# Editing a minibinder for a Rubrimonas cliftonensis ankyrin repeat protein

The target is an ankyrin repeat-containing protein from Rubrimonas cliftonensis.

Target sequence: MRSKIFDMIEAGDLARLRVAVTTTGALESRNAIGWTPLIKAVSEDRHEIVSFLVDAGADRGARDDLDLTALDHAVSDARSKAMIDRLTR

Starting binder sequence: MSRAEREAAMRRLLRVIAKDIEALQKLERRLKELERRPGELTPEEREEYEDKSFSFDELQEKVRKRAERYEELARQQ

Here is the predicted structure of the unmutated complex.
């Protein structure tokens, strides 16, 4: 079964995401290309979800199957300075 | 953005796009392999197919957007 955490991030559904992270421990799940929830949130430009995942202890150094981190994706996708700062602090 | 910073960003984008294309090719090969199977896929194989199909479409759109960003930076030169 495909992890529902990625669907919640795509939808921007922070309320369901909070519940899923606290009840399932899916914080470091990986999709078919090795994206973590944090990488997915950056990809979807979901600043609130990025902040939530970082506060929840998401591994900012996790690398996808292409050896890219969430910060690498944020820079490549020209995400806001606020998001980039959140990924480095 | 300075000329040097723009050129560095453009080089980074090309490297990442190249990695994206490699991943797309890998996904495509596996998806075609599953499509050629006689008979029904197992539940695990069906889930793999659905997950990889979704990721393929997602990554293809990512490549398109990164290529647009590259062109935008090139126009600023």
């Amino acid at each position: 079964m495909r992890s529902k955490i990625f669907d919640m991030i795509e939808a921007g559904d922070l309320a369901r995401l909070r519940v899923a992270v606290t009840t399932t421990g899916a914080l470091e799940s990986r999709n078919a290309i090795g994206w973590t929830p944090l990488i997915k949130a950056v990809s979807e430009d979901r600043h609130e979800i990025v902040s939530f995942l970082v506060d929840a202890g998401a591994d900012r150094g996790a690398r996808d199957d292409l050896d890219l981190t969430a910060l690498d994706h944020a820079v490549s996708d020209a995400r806001s300075k606020a998001m980039i700062d959140r990924l480095t602090r | 953005m300075s000329r040097a910073e723009r050129e560095a960003a453009m080089r980074r984008l090309l490297r990442v796009i190249a990695k994206d294309i490699e991943a797309l090719q890998k996904l495509e090969r596996r998806l075609k392999e599953l499509e050629r199977r006689p008979g029904e896929l197992t539940p695990e194989e069906r889930e793999e197919y659905e997950d990889k199909s979704f990721s393929f479409d997602e990554l293809q759109e990512k490549v398109r957007k990164r290529a647009e960003r590259y062109e935008e930076l090139a126009r600023q030169q």

Every structure and every change in binding described here is a computed prediction, not a measurement.

## The binder's second helix

Q: Do E50R and E58Q leave the binder binding better or worse than the starting sequence?

A: Far worse, by prediction, and the candidate cannot be reliably placed on the target. The binder's Glu50 has no lasting contact, but its Glu58 rests against the target's Trp35 and forms a salt bridge with Lys40. Neutral glutamine cannot keep that bridge, a plausible cause, though the charge reversal at 50 may contribute.

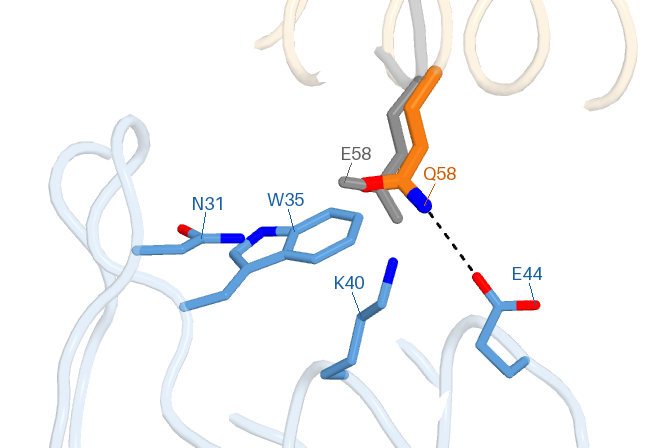
E58Q is shown near the target's Trp35, Lys40 and Glu44, with the old side chain gray, the new one orange and target residues blue. Throughout, dashed lines are the polar contacts of just the one model drawn; the text goes by what most predictions agree on, which may be fewer bonds.

Q: Would R69Y tighten or loosen the grip on the target?

A: Tighten it, the prediction says. The binder's Arg69 only grazes the target's Ala78, whereas tyrosine lies against it, and a flat ring probably covers that small nonpolar side chain better. The binder's Phe54 also gains contact with the target's Arg2, and its Arg66 with Ser76. This candidate becomes the parent sequence, the one on which further edits are made.

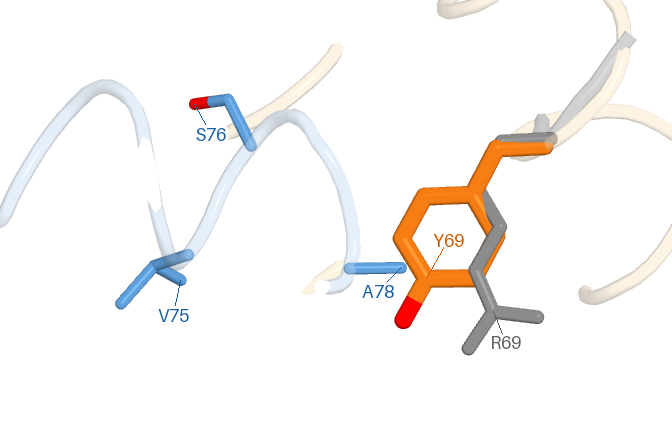
R69Y is shown beside the target's Val75, Ser76 and Ala78.

Q: Should I prioritize D51Y with K62N when choosing binders to make?

A: No; predicted binding falls sharply, and no dependable complex emerges. The binder's Asp51 sits against the target's Arg2, while its Lys62 hydrogen-bonds to Ser43 and pairs with Asp77. A bulky tyrosine could crowd the first site, and asparagine is too short and uncharged to do lysine's job. Either edit could be responsible.

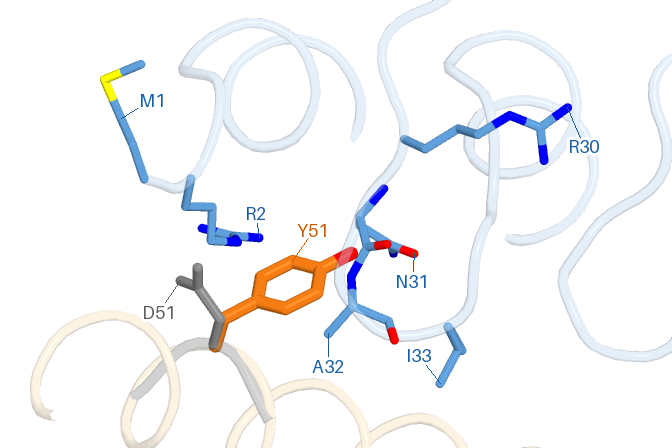
D51Y is overlaid on the parent's pose near the target's Arg2, Asn31, Ala32 and Ile33.

Q: Is binding better or worse with K26R, F54A and K65R?

A: It is predicted to be much worse. On the binder, Arg26 makes only a faint new contact with the target's Leu66, and position 65 has no stable partner before or after. Alanine at 54 gives up phenylalanine's contact with the target's Arg2. Losing that ring is the likeliest cause, although it is not tested alone.

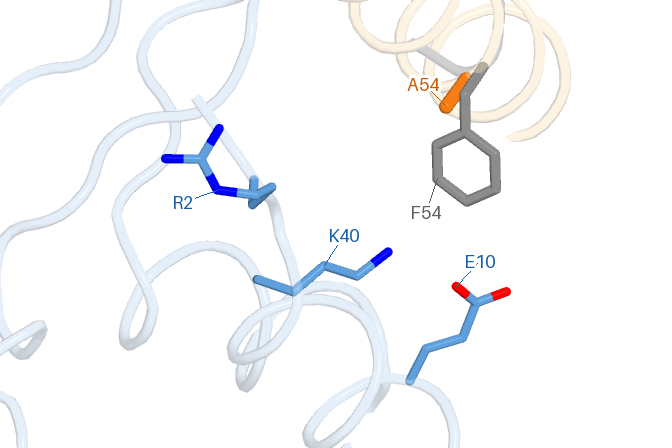
F54A is shown with the target's Arg2, Glu10 and Lys40.

## Around the target's Ser76 and Asp77

Q: Would L13R with D20R tighten or loosen the hold?

A: Loosen it greatly, in the model. The binder's Arg13 keeps leucine's contact with the target's Ser76 and hydrogen-bonds to the Val75 backbone. Replacing an aspartate that just brushes the target's Leu66, Arg20 reaches His73 and Asp77. However, the binder's Arg66 loses its hydrogen bond to His73, and its Lys62 fits less closely against Asp77. Arg20 may be competing for partners that are already taken.

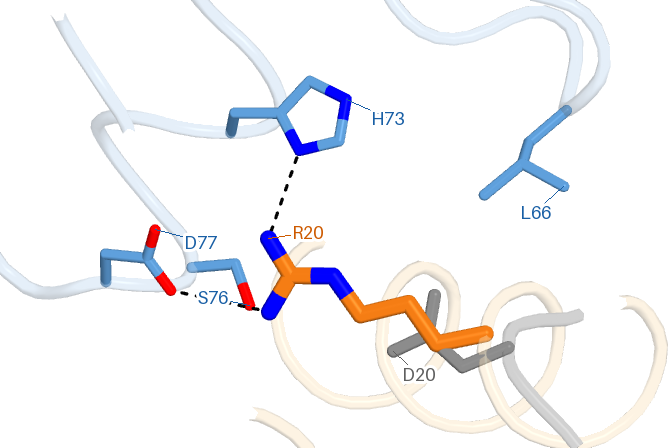
D20R is shown among the target's Leu66, His73, Ser76 and Asp77.

Q: Should E47R, K62I and R66I together be a priority?

A: No; expected binding drops steeply, with no credible binding arrangement. The binder's Glu47 hydrogen-bonds to the backbone of the target's Met1 and Arg2, where another arginine might be repelled. The isoleucines remove the salt bridges from the binder's Lys62 and Arg66 to the target's Asp77, plausibly leaving that acid facing nonpolar groups.

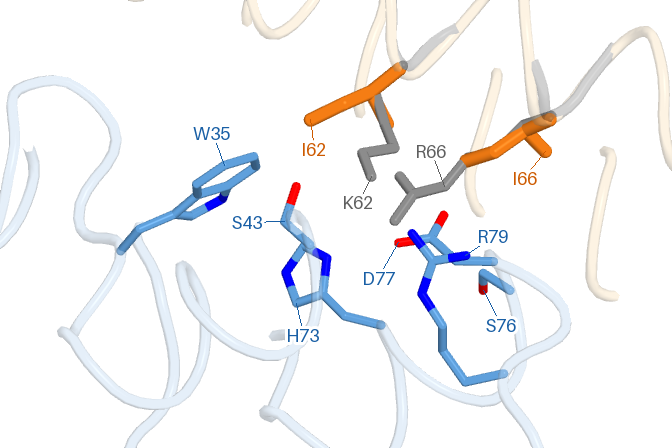
K62I and R66I are overlaid on the parent's pose near the target's Ser43, His73, Ser76 and Asp77.

Q: Do L13F, S55V and K62L make for better or worse binding than the parent sequence?

A: Far worse, as computed; the model cannot settle on a complex. The binder's Leu13 touches the target's Ser76 and its Ser55 touches Ile33, and larger replacements may not fit. Leucine at 62 also cannot supply lysine's polar bonds to the target's Ser43 and Asp77. The three effects cannot be separated.

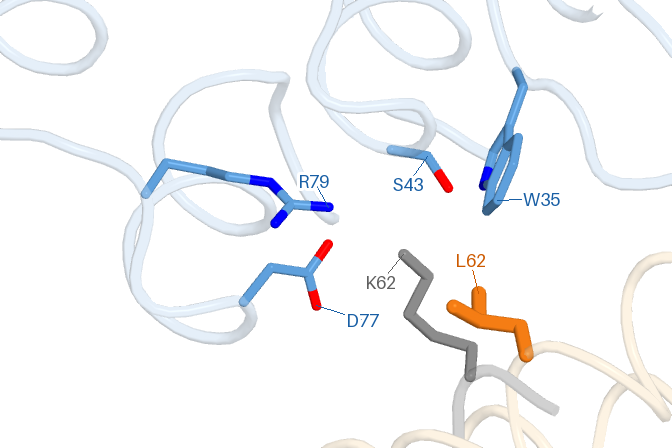
K62L is shown with the target's Trp35, Ser43, Asp77 and Arg79.

## The center of the interface and its flanks

Q: Would K26R, E58D and K62S tighten or loosen the grip?

A: They are predicted to tighten it. The binder's Arg26 skims the target's Leu66. Its Asp58 keeps the Trp35 contact and Lys40 salt bridge, despite lying near the target's acidic Glu10 and Glu44. Ser62 gives up lysine's bonds to the target's Ser43 and Asp77, but also its uneasy closeness to the positive Arg79.

Meanwhile, the binder's Asp51 and Ser55 gain hydrogen bonds to the backbone of the target's Ala32. Shorter side chains may let the helix settle closer, though no single edit can claim the gain. Lys62 is evidently dispensable in this setting, and all three edits enter the parent sequence.

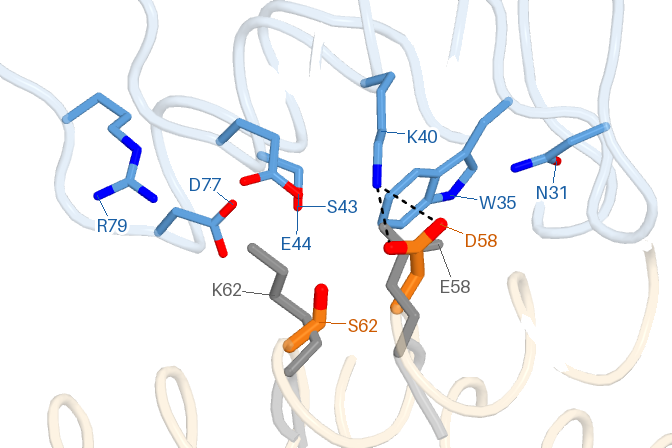
E58D and K62S are shown with the target's Trp35, Lys40, Ser43, Glu44, Asp77 and Arg79.

Q: Should I prioritize R12H?

A: No, deprioritize it; predicted binding falls. In the parent sequence, the binder's Arg12 hardly reaches the target's Val75, while histidine adds a hydrogen bond to Ser76. The contacts do not explain the decline.

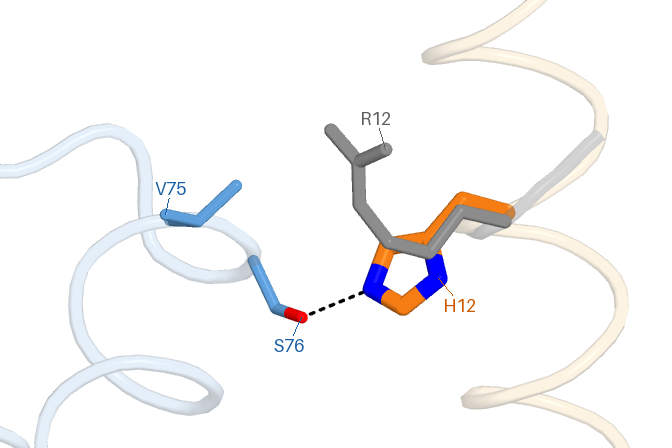
R12H is shown beside the target's Val75 and Ser76.

Q: Does R15E with K65Q leave binding better or worse?

A: Neither; predicted binding looks about equal, so the parent sequence stays. The binder's position 15 has no lasting contact either way. Its Lys65 now hydrogen-bonds to the backbone of the target's Ser43 but sits near the like-charged Arg79, and glutamine trades this for a hydrogen bond to Arg79. The binder's Asp51 gains contact with the target's Asn31, while its Lys19 loses a hydrogen bond to the Leu66 backbone. The gains and losses may simply cancel.

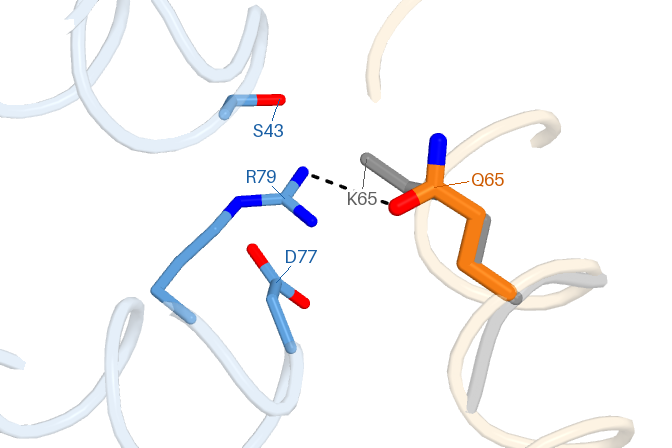
K65Q is shown with the target's Ser43, Asp77 and Arg79.

Q: Would D58I tighten or loosen the grip?

A: Loosen it severely, by prediction, leaving no trustworthy complex. Isoleucine might seem suited to the target's Trp35, and it ends the repulsion from Glu10 and Glu44, but it cannot pair with Lys40. This lone edit suggests that the binder needs its acid at 58, consistent with the result for the candidate carrying E58Q.

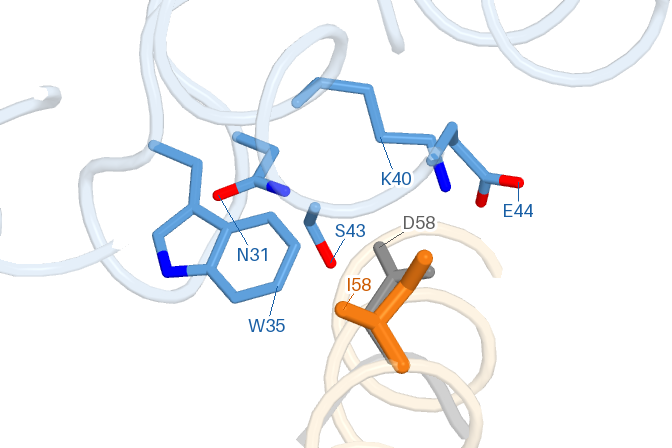
D58I is overlaid on the parent's pose near the target's Trp35, Lys40 and Glu44.

Q: Is a candidate with L13K, F54W and Y69M worth prioritizing?

A: No; modelled binding falls a long way, and the binder's placement becomes uncertain. Its Leu13, Phe54 and Tyr69 lie against the target's Ser76, Arg2 and Ala78, respectively. Adding a charge, enlarging one ring and removing another could each disturb the fit, and the blame cannot be assigned.

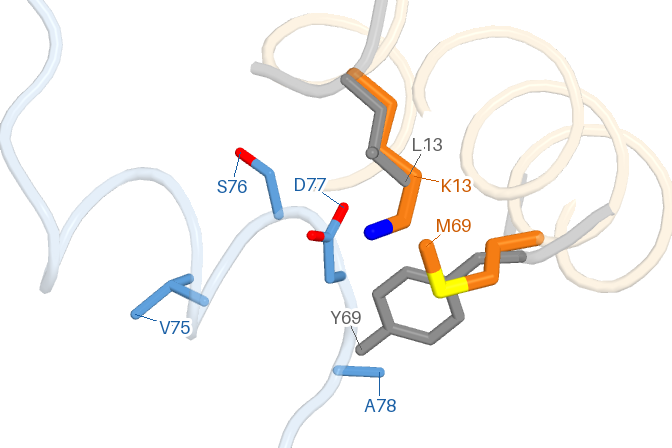
Y69M and L13K are shown with the target's Val75, Ser76, Asp77 and Ala78.

## The binder's Arg66 and the target's loops

Q: Is binding better or worse after K19R, L59S and R66V?

A: Much worse in the prediction, which finds no convincing complex. The binder's Lys19 hydrogen-bonds to the backbone of the target's Leu66, and its Leu59 covers Ile33, which a small polar serine would do poorly. Valine cannot reproduce the bonds from the binder's Arg66 to the target's His73 and Asp77. Any of the three may contribute.

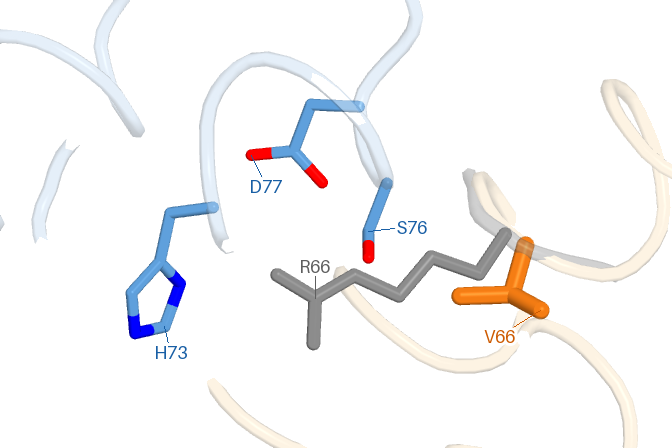
R66V is overlaid on the parent's pose near the target's His73, Ser76 and Asp77.

Q: Would R66L alone tighten or loosen the hold?

A: Loosen it drastically, as modelled, and no reliable binding position remains. The binder's Arg66 hydrogen-bonds to the target's His73, leans on Ser76 and forms a salt bridge with Asp77. Leucine offers only nonpolar bulk, so arginine's charged tip appears to be what matters.

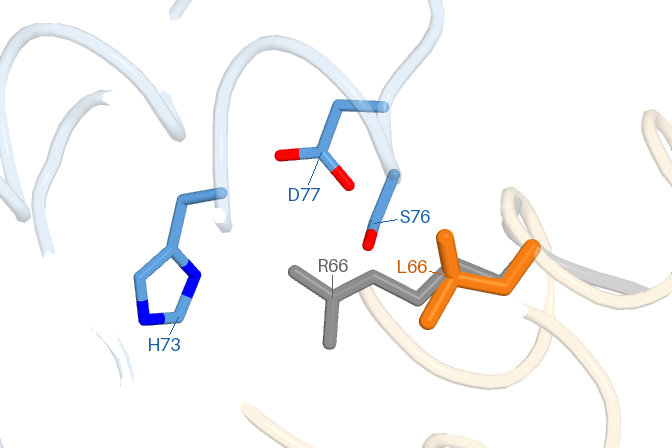
R66L is overlaid on the parent's pose beside the target's His73, Ser76 and Asp77.

Q: Should I give priority to D51N with R66Q?

A: No; predicted binding drops heavily, and the complex is left unresolved. The binder's Asp51 touches the target's Arg2 and hydrogen-bonds to the Ala32 backbone. Both new amides can form hydrogen bonds, but neither carries a charge. Losing the salt bridge to the target's Asp77 may be enough, which leaves the effect of D51N unknown.

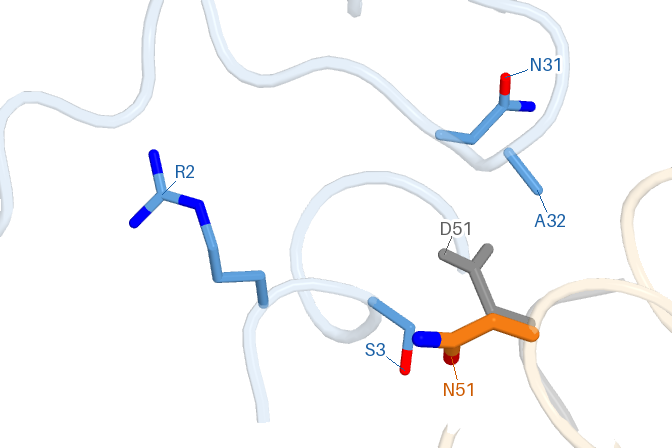
D51N is shown with the target's Arg2, Ser3, Asn31 and Ala32.

## Across both binder helices

Q: Do A23M, E28D and Y69R bind better or worse than the parent sequence?

A: Worse, according to the prediction. The binder's Met23 keeps alanine's contact with the target's Leu66 and adds Ile33, while position 28 stays out of contact. Arg69 still lies against the target's Ala78, so the contacts show no obvious loss. Since tyrosine outperforms arginine there as a lone edit, the reversal is a reasonable suspect.

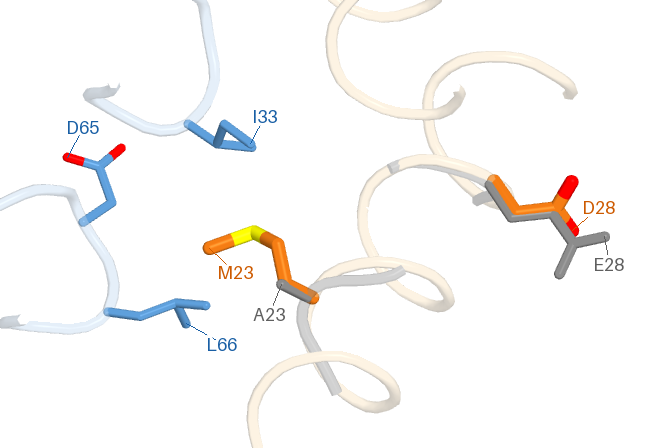
A23M and E28D are shown with the target's Ile33, Asp65 and Leu66.

Q: Would F54A with D58E tighten or loosen the grip?

A: The expected grip is far looser. The binder's Glu58 keeps the target's Trp35 and Lys40 as partners and adds a hydrogen bond to Asn31. However, the binder's positions 54 and 51 both lose contact with the target's Arg2. Both candidates carrying F54A fare very poorly, which points toward the missing ring, though the longer acid may also cost something.

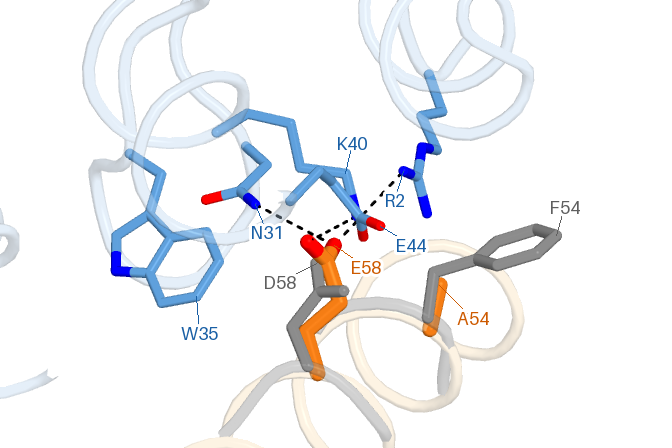
D58E and F54A are shown with the target's Arg2, Asn31, Trp35, Lys40 and Glu44.

Q: Should I prioritize R66S?

A: No; computed binding falls sharply, and the binder has no well-defined seat on the target. Serine is polar, but it is uncharged and probably too short to reach the target's His73 and Asp77. Together with R66L, this suggests that the position needs both length and positive charge.

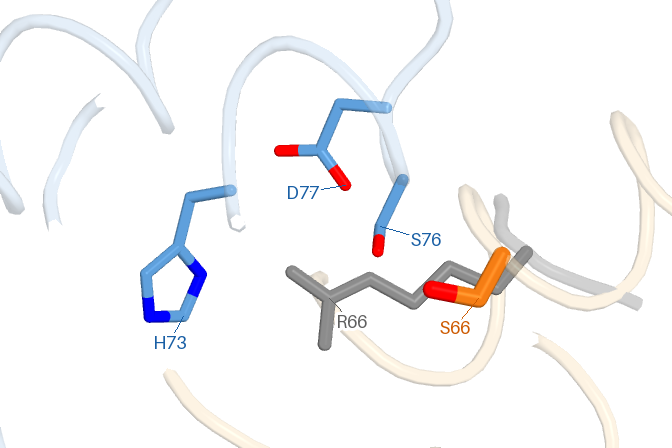
R66S is shown beside the target's His73, Ser76 and Asp77.

Q: Does D20E with K65R leave binding better or worse?

A: Better, by prediction, and both edits are kept. The binder's longer Glu20 rests against the target's Leu66, which aspartate only brushes. Its Arg65 hydrogen-bonds to the target's Ser43 and adds a salt bridge with Asp77, though it remains near Arg79. The binder's Val16 gains contact with the target's Leu68, while its Ala23 and Leu27 lose theirs with Leu66 and Ile33.

Either edit could drive the gain. K65R finds no partner in the earlier candidate that retains Lys62, so its value may depend on Ser62 leaving room at the target's Asp77.

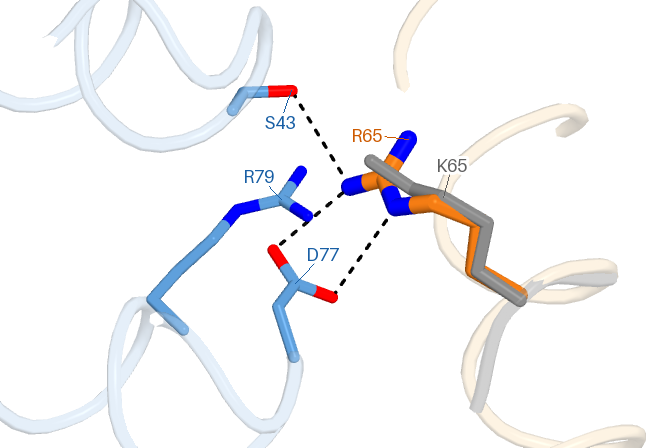
K65R is shown with the target's Ser43, Asp77 and Arg79.

## What the target wants from a binder

That last candidate is the best overall. It carries D20E, K26R, E58D, K62S, K65R and R69Y, and is predicted to bind far better than the starting sequence, with a confidently modelled interface.

Final binder sequence: MSRAEREAAMRRLLRVIAKEIEALQRLERRLKELERRPGELTPEEREEYEDKSFSFDDLQESVRRRAEYYEELARQQ

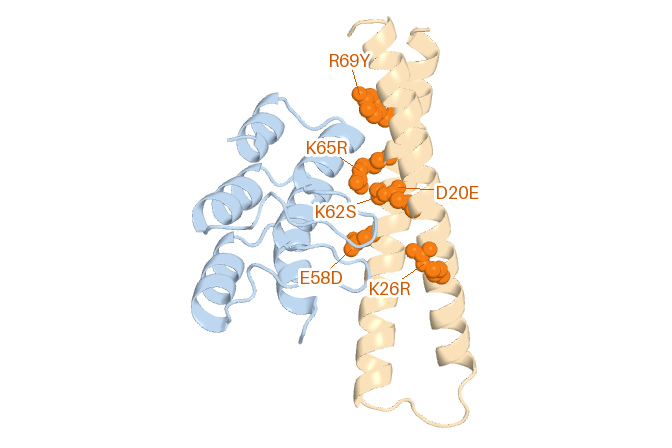
The final complex is shown with the target pale blue, the binder pale orange and the side chains that differ from the start as orange spheres.

The predictions most clearly favor two charged anchors on the binder's second helix: Arg66 for the target's His73 and Asp77, and an acid at 58 for Lys40 and Trp35. They also favor tyrosine at 69 over the target's Ala78. With less certainty, because the edits come in groups, they favor aspartate as the acid at 58, a small serine at 62, arginine at 65 and glutamate at 20.

In support, the binder's Asp51 and Ser55 hydrogen-bond to the backbone of the target's Ala32, and its Leu59 covers Ile33. On the binder's first helix, Leu13, Val16 and Lys19 meet the target's Ser76, Leu68 and Leu66, respectively. The binder's Phe54 looks worth keeping, although it has no steady target contact in the final model.

The predictions argue against uncharged residues at the binder's 58 or 66, histidine at 12 and, more tentatively, alanine at 54 or an arginine at 20 that competes with Arg66. They favor new contacts that leave the anchors intact, and an extra hydrogen bond alone is no assurance of better predicted binding.